Changing side chains on a minibinder for a VapC toxin

The target was a VapC family toxin from a type II toxin-antitoxin system in Hymenobacter, possibly a single domain of the protein. Its site combined exposed hydrophobic side chains on a helix and nearby strands with loops carrying charged and polar groups.

Target sequence: MGSEISPFLLVDSDVLIDWQRGIQQAAEQIAIVQRLSVPAVSVVTRMELIVGSQSREYQQRTEKLLRPFRVVQIDEQISLVANDLVTRFYLSSGLLLPDALIAATALVHRAPLLTKNQRDFQFIPELNVLPYPGAAS

Starting binder, a helical protein of 85 residues: MEKSKEEKEKEEEEEKEEIYRDFFKWVLEKGRALKKRNEESGEKDKDAVAMMGQLFKQALSKKPKNKEHEELLKEIEKLKKELEQ

Computed backbone of the complex, before any changes:
Amino acid sequence: MGSEISPFLLVDSDVLIDWQRGIQQAAEQIAIVQRLSVPAVSVVTRMELIVGSQSREYQQRTEKLLRPFRVVQIDEQISLVANDLVTRFYLSSGLLLPDALIAATALVHRAPLLTKNQRDFQFIPELNVLPYPGAAS
Amino acid sequence: MEKSKEEKEKEEEEEKEEIYRDFFKWVLEKGRALKKRNEESGEKDKDAVAMMGQLFKQALSKKPKNKEHEELLKEIEKLKKELEQ
């Protein structure tokens, strides 16, 4: 009875990048997430978006866009899980460091992950990947 | 005391069972909350129902690892029918 169910749904950077580009389907999906749960991003996702900003103006837009999101930090448990994932899946599946940290965050917090690139995560056991765009077939 | 290889493997399998259980409970919690909101507002949030439909599909695609999973999946299937009516 003491298990705590995660209050949030983790959103990957590729969904947020589409939103910044004005893709309405991304905005609609994020709005739906907000109605069902608390939207969250890994600090890794936030950093990826910041690194992708080409000016202070774009960085400020990113920060404003992320204001309603819970930013989930990397703790010791997430670090250990990510290290294990890279060890197990880099050679077999090409799992890269940022994706391992994002997947580890979802696993440790037992949260679903909304992502455009399901193929980058689908080989990870127990990770619950929600496809985006989901209804487009 | 250092854990044996067998004890580590058992703990890893139990953790995987807990991950499934917690996801099924998460889906039930969110689906029930949505159903309640739809009933209280008198309006069906069709877009949220569609997203919950994808989460139901994800949960129902998992092979149960124990009896608790089986019971939770039955509840999920019932809730899916009720929510999508």
């Amino acid at each position: 009875m003491g298990s705590e169910i995660s209050p949030f749904l983790l959103v990957d950077s590729d969904v947020l990048i589409d939103w910044q580009r004005g893709i309405q389907q991304a905005a609609e999906q994020i709005a739906i997430v907000q109605r069902l749960s608390v939207p969250a991003v890994s600090v890794v996702t936030r950093m990826e978006l910041i690194v992708g900003s080409q000016s202070r103006e774009y960085q400020q837009r990113t920060e404003k866009l992320l204001r309603p999101f819970r930013v989930v930090q990397i703790d010791e448990q997430i670090s250990l899980v990510a290290n294990d994932l890279v060890t197990r899946f880099y050679l077999s599946s090409g799992l890269l460091l940022p994706d391992a940290l994002i997947a580890a965050t979802a696993l440790v917090h037992r949260a679903p992950l909304l992502t455009k690139n399901q193929r980058d995560f689908q080989f990870i056991p127990e990770l619950n990947v929600l496809p985006y765009p989901g209804a487009a077939s | 005391m250092e854990k044996s290889k067998e004890e580590k493997e058992k703990e890893e399998e139990e953790e995987k069972e807990e991950i499934y259980r917690d996801f099924f409970k998460w889906v039930l919690e969110k689906g029930r909350a949505l159903k309640k909101r739809n009933e209280e507002s008198g309006e069906k949030d069709k877009d949220a129902v569609a997203m919950m439909g994808q989460l139901f599909k994800q949960a129902l695609s998992k092979k149960p690892k124990n009896k608790e999973h089986e019971e939770l999946l039955k509840e999920i299937e019932k809730l899916k029918k009720e929510l999508e009516q």

Every structure and binding outcome here was computed, not measured. Each mutant was made from the running best, initially the starting binder, and compared with it.

The first mutant combined Ile19Leu and Asp47Val, and predicted affinity fell sharply. In the binder's first helix, Ile19 had rested against the target's Arg110 and Glu126, while Asp47 in the second helix had touched target Ile32. The mutant had no reliable bound structure, leaving the cause unclear.

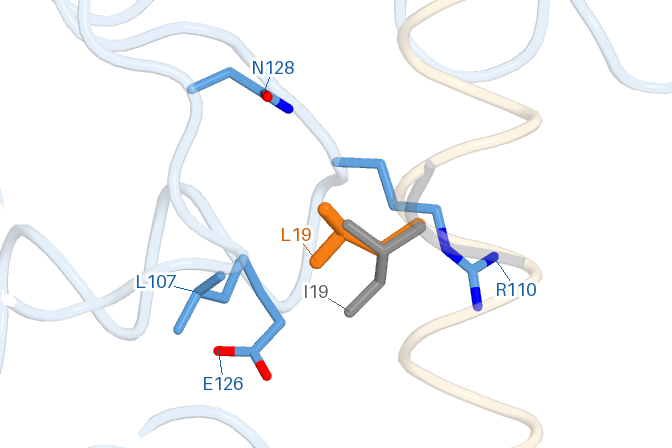
Ile19Leu near target Leu107, Arg110, Glu126 and Asn128, with the old side chain gray, the new one orange and target residues blue. These views use one predicted model apiece and draw its polar contacts as dashes; a bond that most other predictions lack is treated as absent in the text.

With Asp45Phe and Gln58Asn, predicted affinity was far lower, and no convincing complex emerged. The binder's loop residue Asp45 had formed a salt bridge with target Arg35, which phenylalanine cannot do. Gln58, in the second helix, had only grazed target Leu127, Asn128 and Val129, so the lost charge pair was the likelier cause.

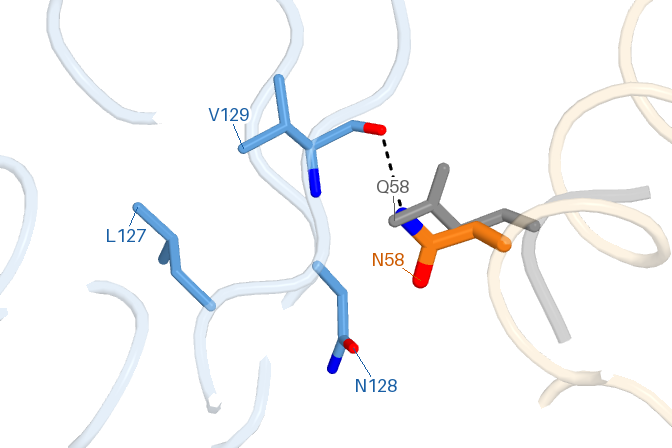
Gln58Asn beside target Leu127, Asn128 and Val129.

Asp22Glu, Lys25Arg and Ala48Thr together lowered predicted affinity. Arg25 reached target Ile5 and Thr48 added a hydrogen bond to target Arg35. However, the longer Glu22 lost the salt bridge to target Arg110, as did the binder's Glu18. Keeping the charge was apparently not enough to keep the pairing.

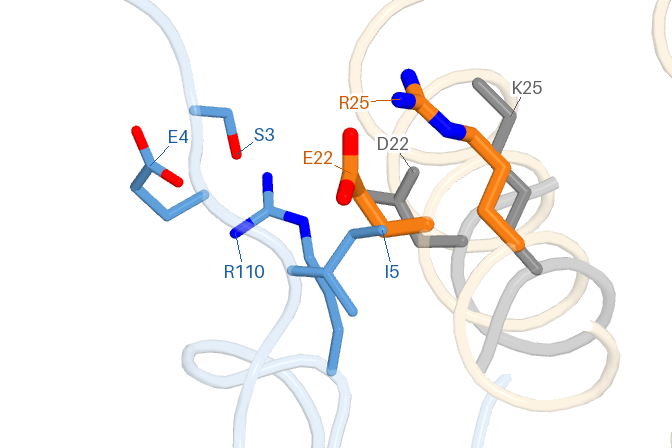
Asp22Glu and Lys25Arg with target Ile5 and Arg110.

Gln54Lys with Lys78Glu left predicted affinity about the same. In the binder's second helix, Lys54 settled against target Leu130, which glutamine had only brushed. Position 78, in the third helix, made no lasting contact with either charge.

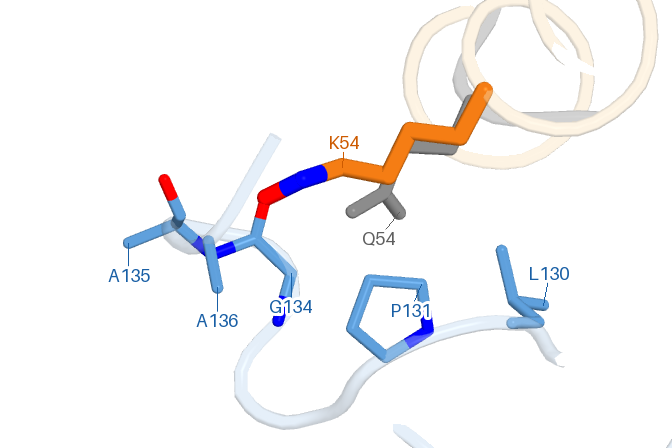
Gln54Lys near target Leu130, Pro131, Gly134 and Ala135.

The next mutant carried Ile19Gln and Gln58Arg, and the modelled interface improved. Gln19 still lay against target Arg110 and Glu126, charged neighbours that plausibly suited a polar side chain. The longer Arg58 hydrogen-bonded to the backbone of target Leu127, and the binder's Glu15 gained a salt bridge with Arg110. Both substitutions entered the running best, their separate contributions unknown.

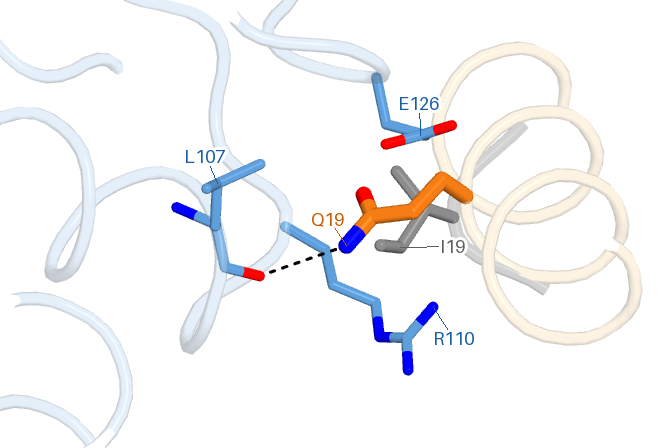
Ile19Gln among target Leu107, Arg110 and Glu126.

Predicted affinity decreased with Asp22Thr, Phe23Met and Arg37Trp, all in the first helix. Met23 kept the contact with target Asn128, but neutral Thr22 could not form a salt bridge with target Arg110. Trp37 also gave up the arginine's hydrogen bond to the backbone of target Arg35. Either loss could have contributed.

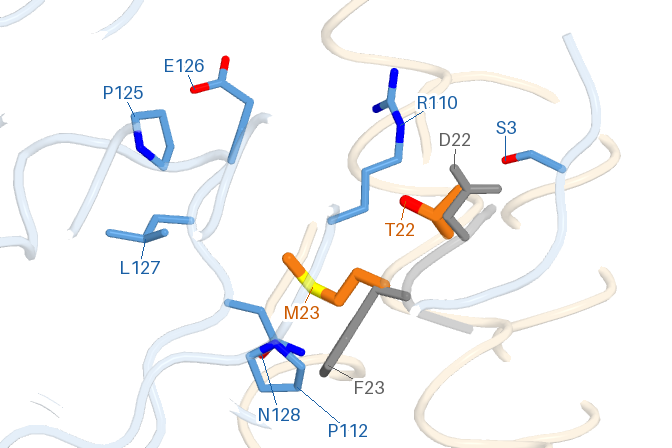
Phe23Met and Asp22Thr near target Arg110, Pro112 and Asn128.

Pairing Gln54Lys with Lys62Ile left the modelled interface essentially unchanged. Position 54 touched target Leu130 either way. In the loop after the binder's second helix, Ile62 lost the lysine's hydrogen bond to target Asn128, but binder Arg58 picked one up, perhaps compensating.

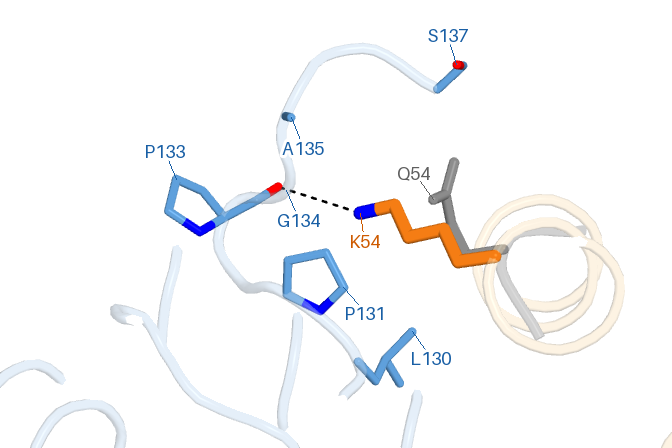
Gln54Lys beside target Leu130 and Pro131.

Under Glu29Lys, Arg37Thr and Lys62Arg, predicted affinity held steady. The binder lost Glu29's hydrogen bond to target Ser6 and Arg37's to the backbone of target Arg35. Meanwhile Arg62 kept the bond to target Asn128 and added others to the backbone of Pro125 and Leu127. Gains and losses may have cancelled.

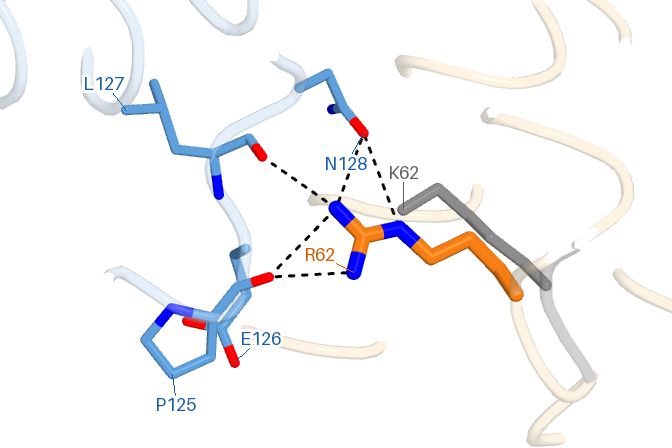
Lys62Arg with target Pro125, Glu126, Leu127 and Asn128.

Trp26Tyr, Arg58His and Lys62Ser made the modelled interface deteriorate severely, leaving no dependable bound structure. In the first helix, Trp26 had lain against target Pro7, Leu9 and Pro112 and hydrogen-bonded to the Pro7 backbone. Arg58 and Lys62 had bonded to target Leu127 and Asn128, respectively. Shortening both may have put that segment out of reach, though the tyrosine could also have been responsible.

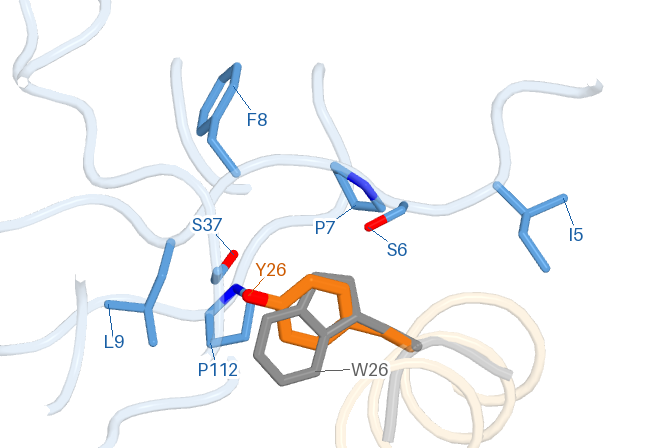
Trp26Tyr, laid onto the earlier design's pose, near target Pro7, Leu9 and Pro112.

Glu29Leu and Asp45Ser gave lower predicted affinity. Leu29, in the first helix, no longer held target Ser6, and Ser45 replaced the salt bridge to target Arg35 with a hydrogen bond. Since the Ser6 bond had been lost before without a net cost, suspicion fell more on removing the acid at 45.

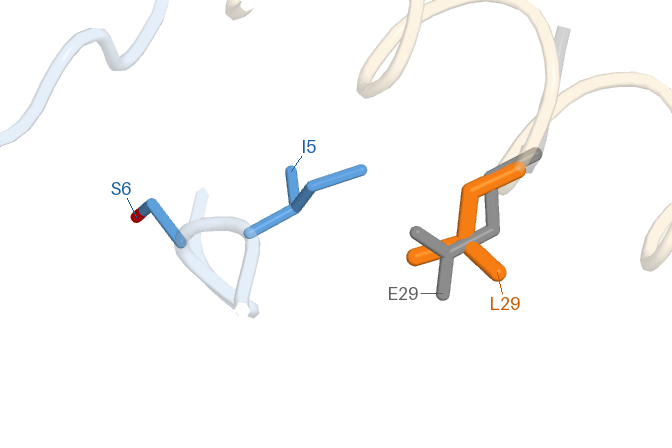
Glu29Leu near target Ile5 and Ser6.

For Glu29Met with Leu34Phe, predicted affinity fell. Met29 only skimmed target Ile5 and Ser6, while Phe34 touched target Leu36 just as leucine had. The binder's Arg37 also stopped resting against target Arg35. The added hydrophobic bulk found no new partner, although the contacts did not single out a cause.

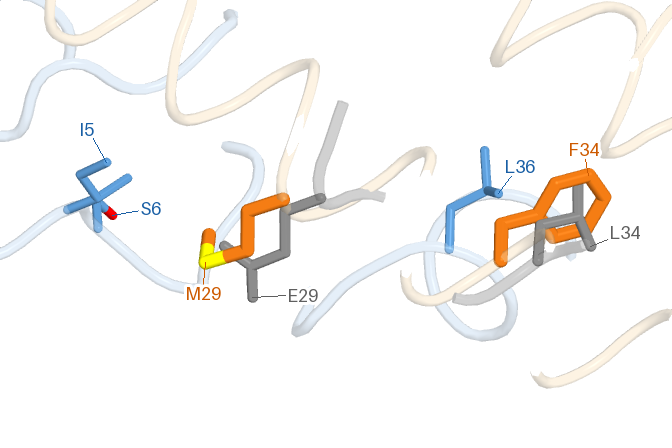
Glu29Met and Leu34Phe with target Ile5, Ser6 and Leu36.

Then came Trp26Phe and Lys62Tyr, and predicted affinity rose. Phe26 gave up the contacts with target Pro7 and Leu9 and sat against Ile5 and Pro112, both suitable partners for a nonpolar ring. Tyr62 kept the hydrogen bond to target Asn128 and also packed against it, while binder Arg58 gained a bond to the same residue. That firmer hold may have helped, and the pair joined the running best.

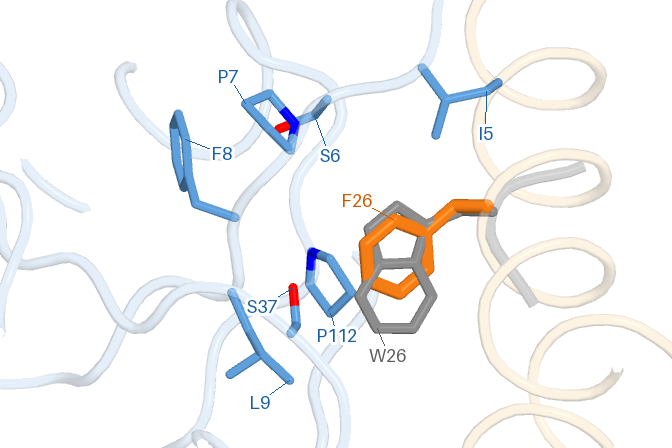
Trp26Phe among target Ile5, Pro7, Leu9 and Pro112.

The modelled interface deteriorated with Glu18Arg and Met52Thr. In the first helix, Arg18 turned a salt bridge with target Arg110 into a meeting of positive charges. In the second, the shorter Thr52 nearly lost touch with target Leu36. Both repulsion and looser packing were plausible costs.

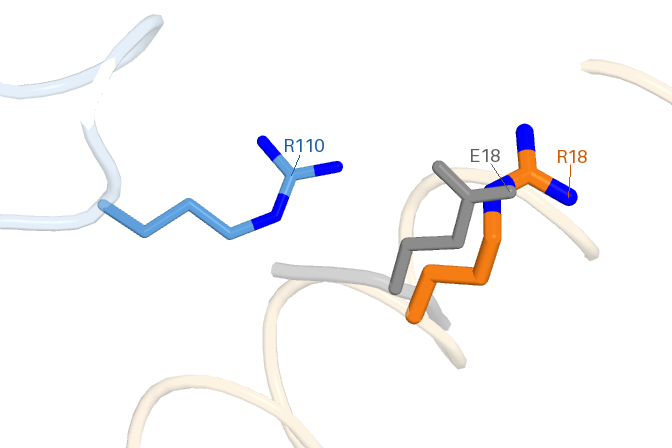
Glu18Arg beside target Arg110.

Combining Asp22Ile, Arg37Trp and Tyr62Ser decreased predicted affinity greatly, and no trustworthy complex was obtained. The replaced residues had supplied a salt bridge to target Arg110, a hydrogen bond to the Arg35 backbone and a hold on Asn128. Disturbing these separate anchors at once was probably too much.

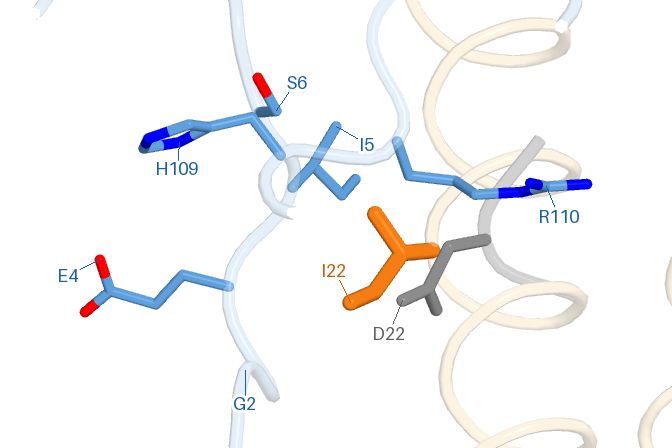
Asp22Ile near target Ile5, His109 and Arg110.

Gln19Arg plus Ala48Val made little difference to predicted affinity. Arg19 brought positive charge near target Arg110, and binder Glu15 lost its salt bridge there, but binder Lys16 gained one with target Glu126. Val48 touched target Arg35 as well as Leu36, while the binder's Leu34 and Met52 slipped off Leu36. These trades appeared to balance.

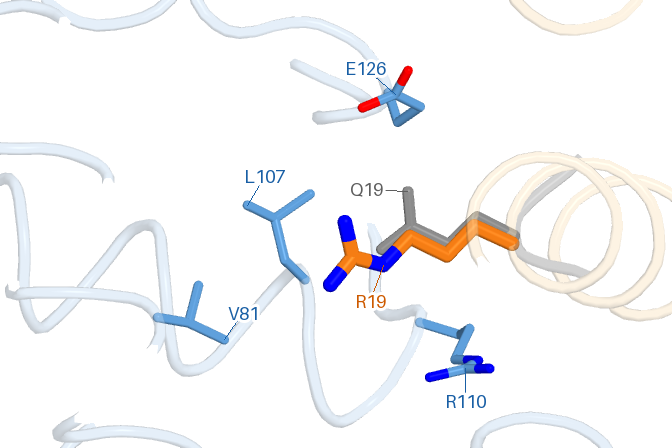
Gln19Arg near target Leu107, Arg110 and Glu126.

With Glu12Leu, Tyr20Arg and Met51Phe, predicted affinity increased. Position 12 had no stable target contact before or after. Arg20, in the first helix, added a salt bridge where tyrosine had merely touched target Glu126. In the second helix, Phe51 kept methionine's contacts with target Ile32, Val33, Leu36 and Leu130 and also reached Leu9, Gln29 and Leu114. The ring seemed to fill this hydrophobic patch better, though its effect was not isolated. All three substitutions were kept.

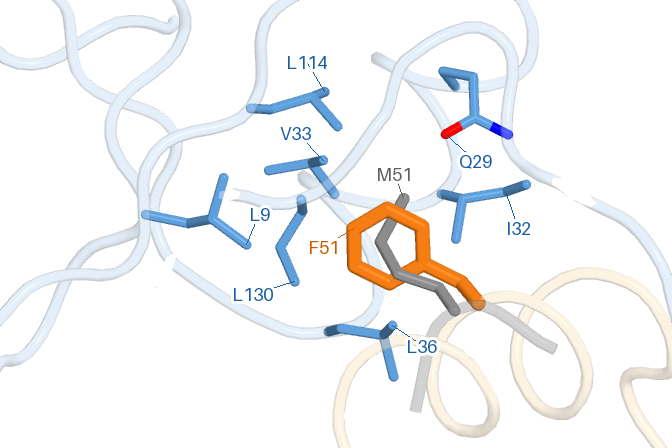
Met51Phe against target Leu9, Gln29, Ile32, Val33, Leu36, Leu114 and Leu130.

That mutant was the best overall, with a confidently modelled interface and far higher predicted affinity than the starting binder. It carried Glu12Leu, Ile19Gln, Tyr20Arg, Trp26Phe, Met51Phe, Gln58Arg and Lys62Tyr.

Final binder: MEKSKEEKEKELEEEKEEQRRDFFKFVLEKGRALKKRNEESGEKDKDAVAFMGQLFKRALSYKPKNKEHEELLKEIEKLKKELEQ

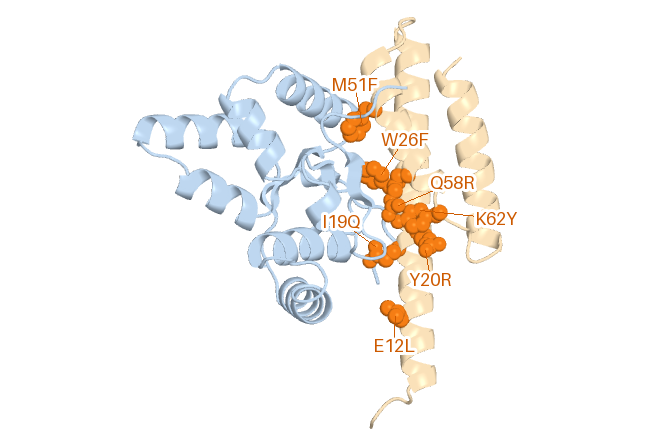
The whole final complex, with the target pale blue, the binder pale orange and side chains that differ from the start as orange spheres.

For this target, the predictions favor a well-filled hydrophobic centre. Binder Phe51 covered the patch around target Leu9, Val33 and Leu130, with Leu34, Ala48 and Met52 against target Leu36, and Phe23, Phe26 and Leu55 against target Pro112. Around that centre they favor complementary charges: binder acids at 15, 18 and 22 for target Arg110, Asp45 for target Arg35, and Arg20 for target Glu126, with polar Gln19 between Arg110 and Glu126. Target Leu127 and Asn128 seem best served by long hydrogen-bonding side chains such as the binder's Arg58 and Tyr62.

The predictions argue against replacing the binder's Asp22 or Asp45, reversing the charge at 18, shrinking 52 or 58, putting serine at 62, or placing hydrophobic residues at 29 or tryptophan at 37. Each of these came with other substitutions, so they are patterns to be wary of, with the blame for any one still uncertain.